# Side-chain substitutions in a minibinder for an SCP2 domain-containing protein

Target, from an SCP2 domain-containing protein of Actinomycetes: MGFKDSAEVTKYIGGIFETAFEDEEIGPKLVATGLVVAFDFSDPEALVVIDMANKSVREGLEGGSPPTATMSMTAETGNGYWQGKVNLPLAMAKKKIKVDGNVASLLKLAPLGKKLYPSYIERLKNDGRDDLLV

Starting binder: SVEGLLSDNLPLLKAHPGWAELVEFLADEYEKAENDGEVSEEDKAATRRFIKGILRMLIRVIKAQ

Folding the sequences together gives this model.
Amino acid sequence: MGFKDSAEVTKYIGGIFETAFEDEEIGPKLVATGLVVAFDFSDPEALVVIDMANKSVREGLEGGSPPTATMSMTAETGNGYWQGKVNLPLAMAKKKIKVDGNVASLLKLAPLGKKLYPSYIERLKNDGRDDLLV
Amino acid sequence: SVEGLLSDNLPLLKAHPGWAELVEFLADEYEKAENDGEVSEEDKAATRRFIKGILRMLIRVIKAQ
Repeated sequence: MGFKDSAEVTKYIGGIFETAFEDEEIGPKLVATGLVVAFDFSDPEALVVIDMANKSVREGLEGGSPPTATMSMTAETGNGYWQGKVNLPLAMAKKKIKVDGNVASLLKLAPLGKKLYPSYIERLKNDGRDDLLV
Repeated sequence: SVEGLLSDNLPLLKAHPGWAELVEFLADEYEKAENDGEVSEEDKAATRRFIKGILRMLIRVIKAQ
């Protein structure tokens, strides 16, 4: 149950941003932030790095600019977050989600992230991953 | 209170479009947590403190411009 390994986490969580960069409304707004966001997952361990200005998704810190902000959480929490099932301020208050670096700039992405929940859910369904639906 | 910080600073917070969307998001998440019967009073209190901290930070950033 859940994500099998780092490759699966990168495929689905990183894939959210690959889709978002192609979106005519959301893509330019993400690029304009210039942020490099690291999603540091546990269980399984996975480090997904999104370079907004370059529209790139990579696994691990090598091969690009260092993160301007890092969000740390379990992969299960990340899966729930992208389905709109995690209250971000509550999760941060309870230390289920930890944010380091440019916190204010990262939080400004949250309203944009909310717009991506439907596409993530649809991808899970289309890929036959009902086991990940929450 | 979260409501007090919002009402006392609403014109300031709404005048800055980039921050207005975040404030609206935070207000929505605040209401969701407050009205969720599965969220303990301890966790609601922690959430209020966190949201107040973010709002105070935003107000300082805006006033420093």

The target site is mostly helical. It offers the nonpolar side chains of Leu88, Pro89, Leu90, Met92, Ala93, Val103, Ala104, Leu107, Ala110 and Pro111, the positive charges of Lys94, Lys108 and Lys114, and a loop bearing Val86 and Asn87. The 65-residue binder meets it mainly with helices 2 and 3. Below, residues numbered up to 65 are the binder's, and higher numbers are the target's.

All structures and effects on binding here are computed predictions, not measurements. Each trial modifies the current lead, initially the starting binder, and is compared with it.

## Trial 1: p.Ala33Gln

Q: Is p.Ala33Gln positive, negative or null for affinity?

A: Negative, by prediction. On helix 2, Ala33 only grazes target Asn87, whereas glutamine rests against it. Asp28 gains a salt bridge to target Lys114, but Glu29, Val39 and Thr47 lose packing against Asn87, Leu90 and Pro89, respectively. The longer side chain may displace useful neighbours. Ala33 stays.

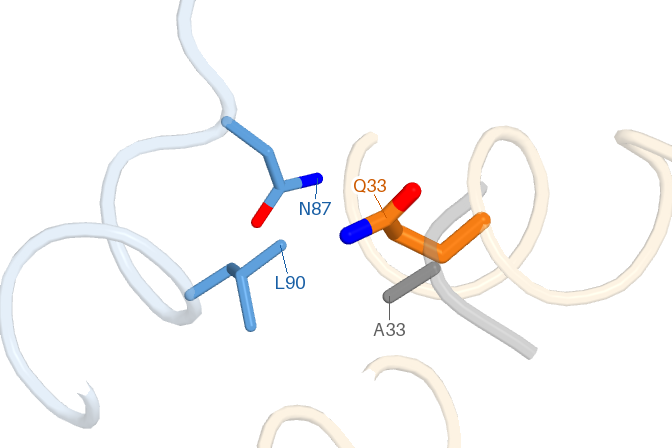
Substitution p.Ala33Gln near target Asn87 and Leu90, with the old side chain gray, the new one orange and target residues blue. Only one of the repeated predictions is pictured each time, with dashes for its possible hydrogen bonds; some don't hold up in repeat predictions, and the text doesn't count them.

## Trial 2: p.Met57Trp

Q: Statement: p.Met57Trp would impair recognition of the target. True?

A: Not true; predicted recognition stays steady. Both side chains reach target Ala104 from helix 3. The large ring finds no additional partner, and binder Trp19 loses its own contact with Ala104. Met57 stays.

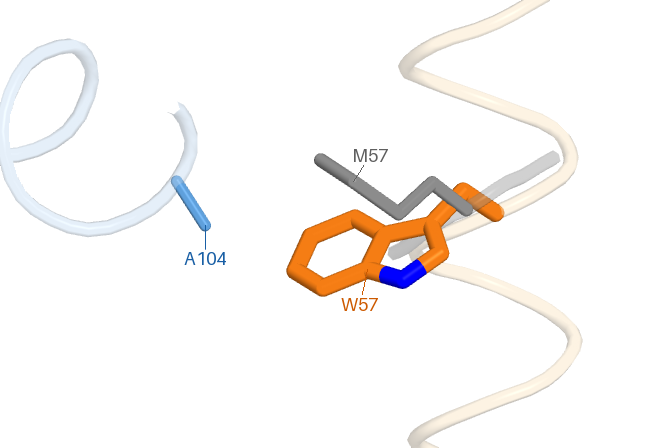
Substitution p.Met57Trp with target Ala104.

## Trial 3: p.Glu29Ser + p.Asp43Tyr

Q: Does p.Glu29Ser + p.Asp43Tyr affect how the binder binds?

A: It seems to: modelled binding weakens. Serine keeps the backbone hydrogen bond to target Asn87 but no longer packs against that residue. On helix 3, tyrosine still touches target Lys94 but cannot form aspartate's salt bridge. Either loss could matter, and neither substitution is kept.

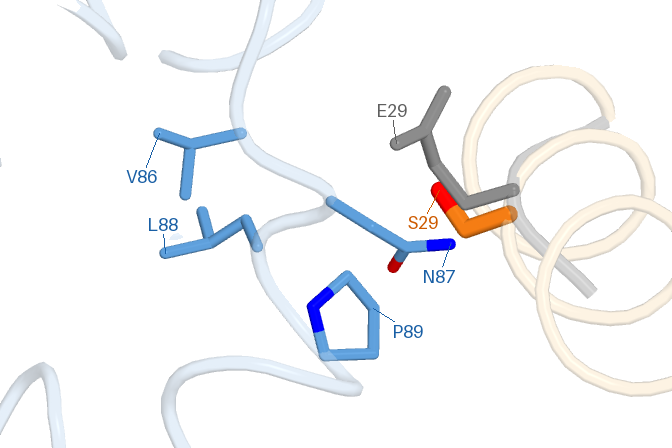
Substitution p.Glu29Ser with target Val86, Asn87, Leu88 and Pro89.

## Trial 4: p.Leu26His + p.Ile54Thr

Q: Would you expect p.Leu26His + p.Ile54Thr to loosen the binder's hold?

A: Yes, the predicted hold loosens greatly. Ile54 on helix 3 sits against target Leu107, which threonine hardly reaches. Histidine on helix 2 only skims Pro89 and Leu107. Making both positions more polar probably suits this greasy patch poorly, though their effects cannot be separated. Both are discarded.

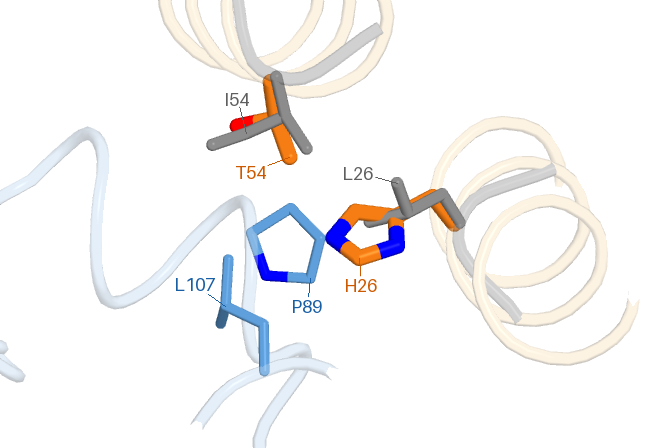
Substitutions p.Leu26His + p.Ile54Thr with target Pro89 and Leu107.

## Trial 5: p.Ile54Met

Q: Does p.Ile54Met bring about stronger binding than that of the current lead?

A: Yes, stronger binding is predicted. Both residues lie against target Leu107, so the contacts do not explain the gain. Flexible, unbranched methionine may simply fit better in this setting. This variant becomes the current lead.

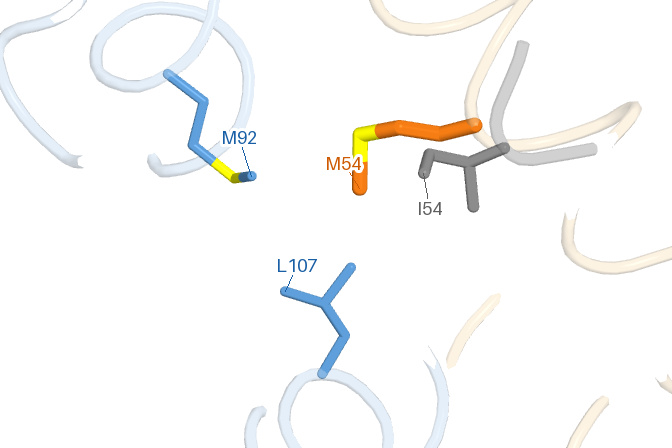
Substitution p.Ile54Met with target Met92 and Leu107.

## Trial 6: p.Glu29Leu

Q: How would you rate p.Glu29Leu for affinity: positive, negative or null?

A: Null is the prediction. Leucine preserves the backbone hydrogen bond to target Asn87 and the packing against Asn87 and Pro89, suggesting that glutamate's charge is dispensable. Glu29 stays.

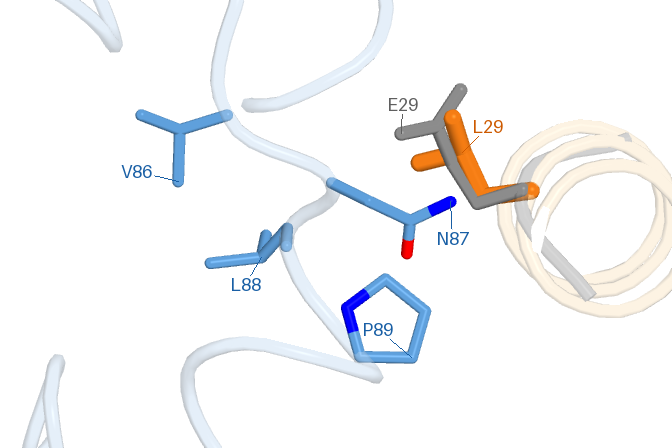
Substitution p.Glu29Leu with target Val86, Asn87, Leu88 and Pro89.

## Trial 7: p.Glu24Phe + p.Phe50Thr

Q: Statement: p.Glu24Phe + p.Phe50Thr would impair recognition. True?

A: Not true; computed recognition improves. Position 24 on helix 2 has no lasting target contact in either form. On helix 3, Phe50 presses against target Met92 and Ala93, which threonine merely brushes, while binder Met54 gains contact with Pro89 and Met92. Removing the ring may let that helix settle, but neither substitution can be credited alone. Both carry forward.

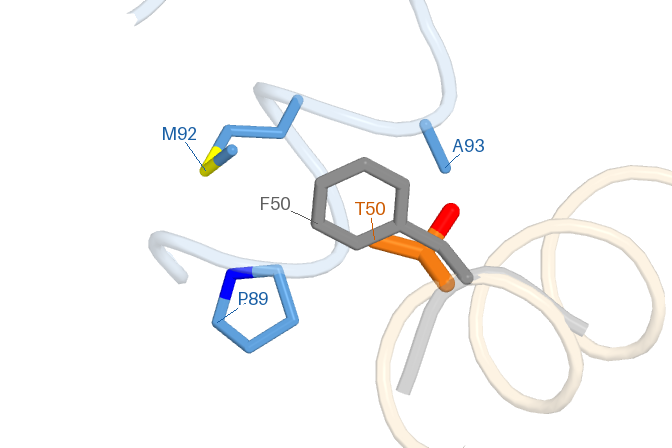
Substitution p.Phe50Thr with target Pro89, Met92 and Ala93.

## Trial 8: p.Ile51Met + p.Met54Ile

Q: Can you tell whether p.Ile51Met + p.Met54Ile affects binding?

A: It seems to: predicted binding improves. Met51 maintains its position's contact with target Pro89, while the restored Ile54 keeps Met92 and gives up Pro89. Elsewhere, Leu26, Thr50 and Val61 now engage target Pro89, Met92 and Ala104, respectively. Given trial 5, the preferred residue at 54 may depend on its neighbours, or Met51 may outweigh a cost. Both join the current lead.

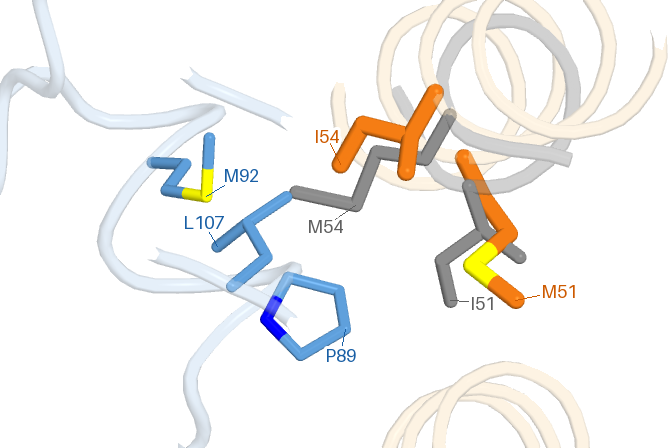
Substitutions p.Ile51Met + p.Met54Ile with target Pro89, Met92 and Leu107.

## Trial 9: p.Leu26Val

Q: Would you expect p.Leu26Val to loosen the binder's hold?

A: Yes, the modelled hold loosens. Leucine rests on target Pro89, which the shorter valine scarcely reaches. Met51 also loses Pro89, and Glu29 loses a hydrogen bond to the backbone of target Leu88. Leucine's reach appears to support this whole cluster, and it stays.

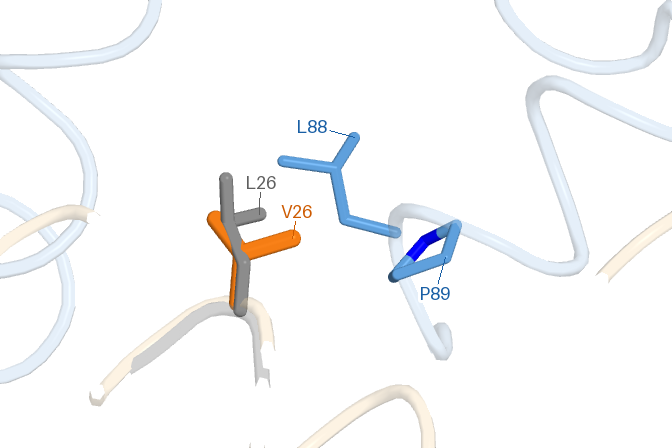
Substitution p.Leu26Val with target Leu88 and Pro89.

## Trial 10: p.Thr47Leu + p.Thr50Val

Q: Does p.Thr47Leu + p.Thr50Val bring about stronger binding?

A: No; predicted binding roughly matches the current lead. On helix 3, Leu47 touches target Leu90 as well as Pro89, while Val50 retains Ala93 but loses Met92. Binder Leu26 also slips from Pro89, so gains and losses may cancel. Both threonines stay.

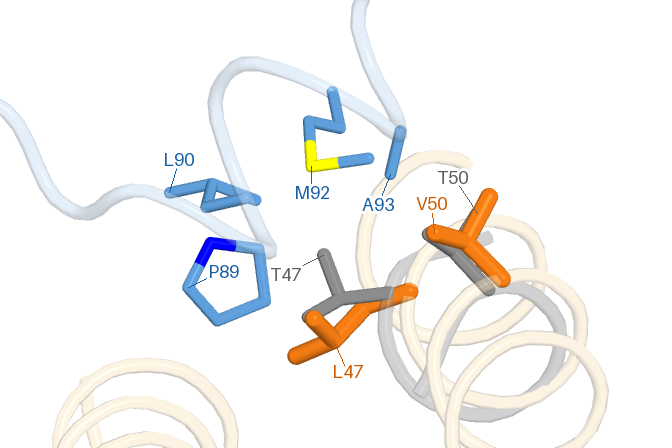
Substitutions p.Thr47Leu + p.Thr50Val with target Pro89, Leu90, Met92 and Ala93.

## Trial 11: p.Leu58Glu

Q: Is p.Leu58Glu positive, negative or null for affinity?

A: Negative, as computed. Either side chain meets target Ala104 from helix 3, but with glutamate, binder Val61 loses that alanine. A carboxylate beside a methyl group probably sheds water without gaining a polar partner. Leu58 stays.

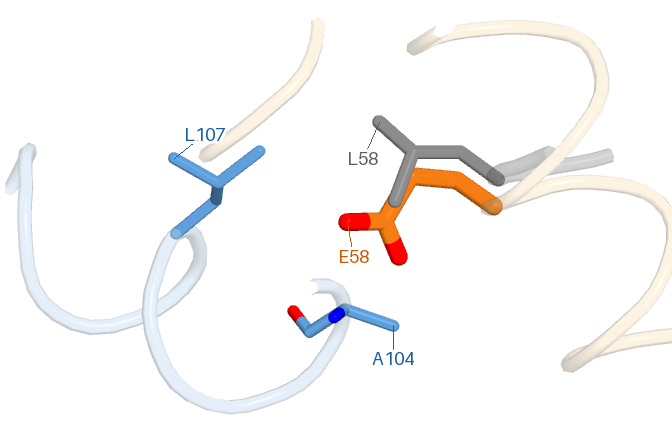
Substitution p.Leu58Glu with target Ala104 and Leu107.

## Trial 12: p.Phe25Ile + p.Glu29Asp

Q: Statement: p.Phe25Ile + p.Glu29Asp would impair recognition. True?

A: Not true; recognition is predicted to hold steady. On helix 2, Ile25 gives up target Ala110 but keeps Pro111 and Lys114, and Asp29 reproduces glutamate's contacts. The smaller pair seems sufficient, but the current lead stands.

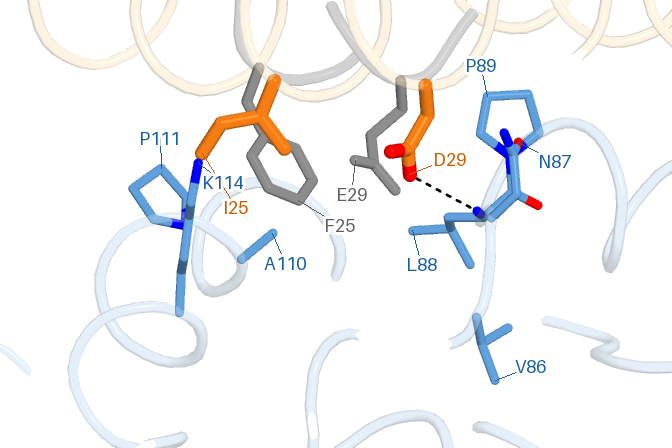
Substitutions p.Phe25Ile + p.Glu29Asp with target Asn87, Leu88, Pro89, Ala110, Pro111 and Lys114.

## Trial 13: p.Tyr30Trp

Q: Does p.Tyr30Trp affect how the binder binds?

A: It doesn't appear to in the prediction. Both rings only graze target Pro89 from helix 2, so the extra bulk probably has little to engage. Tyr30 stays.

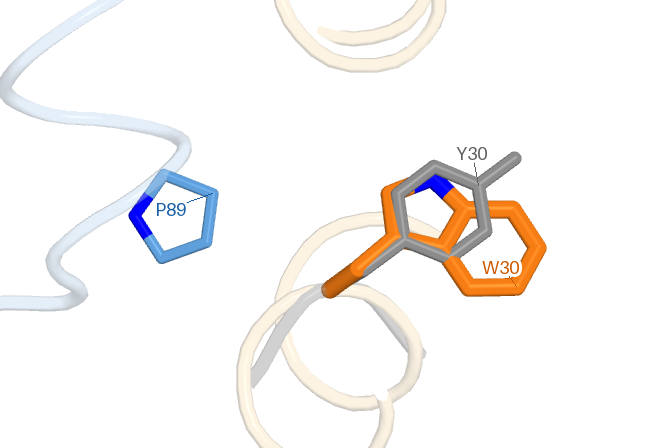
Substitution p.Tyr30Trp with target Pro89.

## Trial 14: p.Leu22Tyr + p.Lys32Arg

Q: Would you expect p.Leu22Tyr + p.Lys32Arg to loosen the binder's hold?

A: Yes, the computed hold loosens sharply. On helix 2, Tyr22 keeps leucine's contacts with target Leu107 and Lys108 and adds Pro111, but Leu26 loses Pro89. Arg32, like lysine, only brushes Asn87. The bulkier tyrosine may wedge the helix out of place, although the pairing leaves the cause open. Neither is kept.

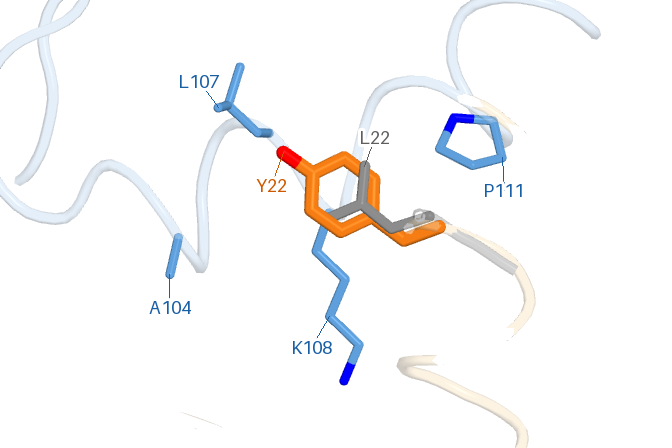
Substitution p.Leu22Tyr with target Ala104, Leu107, Lys108 and Pro111.

## Trial 15: p.Glu29Trp + p.Asp43Ile

Q: Does p.Glu29Trp + p.Asp43Ile bring about stronger binding?

A: No; modelled binding is about the same. Trp29 keeps target Asn87 and Pro89 and spreads onto Gly84 and Val86, but loses the hydrogen bond to Leu88. Ile43 touches target Lys94 without a salt bridge. Added packing may offset these polar losses, or those bonds may contribute little. The current lead stands.

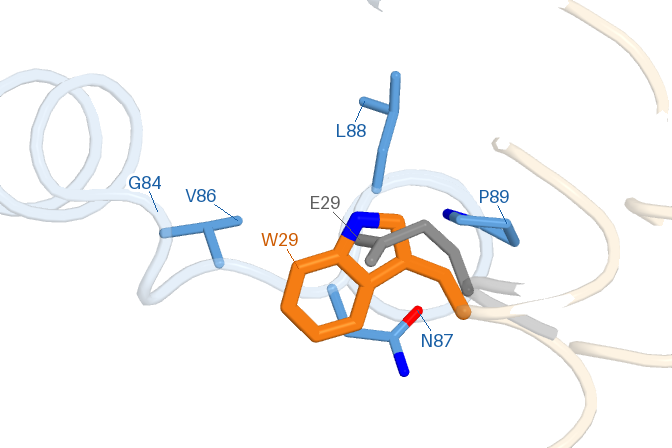
Substitution p.Glu29Trp with target Gly84, Val86, Asn87, Leu88 and Pro89.

## Trial 16: p.Val39Phe

Q: How would you rate p.Val39Phe for affinity: positive, negative or null?

A: Negative is the prediction. This loop position leans on target Leu90 either way, but binder Lys32 now lies near the like charge of target Lys114. The ring may shift the binder unfavorably. Val39 stays.

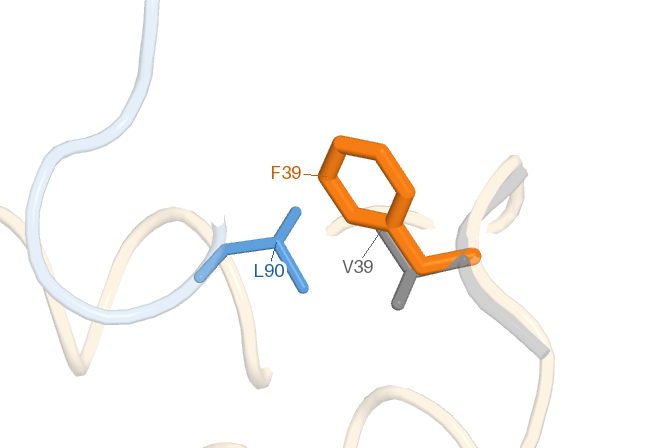
Substitution p.Val39Phe with target Leu90.

## The best design

The lead from trial 8 ranks best, with a confidently modelled interface and far better predicted binding than the start. It carries p.Glu24Phe + p.Phe50Thr + p.Ile51Met, with position 54 back to isoleucine.

Final binder: SVEGLLSDNLPLLKAHPGWAELVFFLADEYEKAENDGEVSEEDKAATRRTMKGILRMLIRVIKAQ

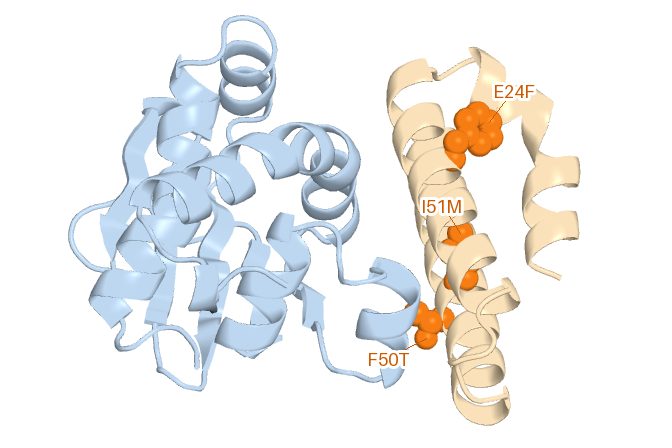
The final complex, with the target pale blue, the binder pale orange and side chains that differ from the start as orange spheres.

## What this target wants

The predictions favor well-sized nonpolar side chains: binder Leu26 and Met51 around target Pro89, Val39 on Leu90, Leu22 against Leu107 and Lys108, and isoleucine or methionine at 54 near Met92. Binder Trp19, Met57, Leu58 and Val61 surround target Ala104. A small residue at 50, facing Met92 and Ala93, is favored in combination with Phe24.

Position 29 hydrogen-bonds to target Asn87 in every variant, and the tolerated replacements also pack against it, whatever their charge. Phenylalanine or isoleucine at 25 can cover target Pro111, and Asp43's salt bridge to Lys94 appears replaceable, though both observations come from paired substitutions.

The predictions disfavor enlarging positions 33 or 39, shortening Leu26 and placing a negative charge at 58. They also disfavor Ser29 with Tyr43 and, most strongly, His26 with Thr54 and Tyr22 with Arg32.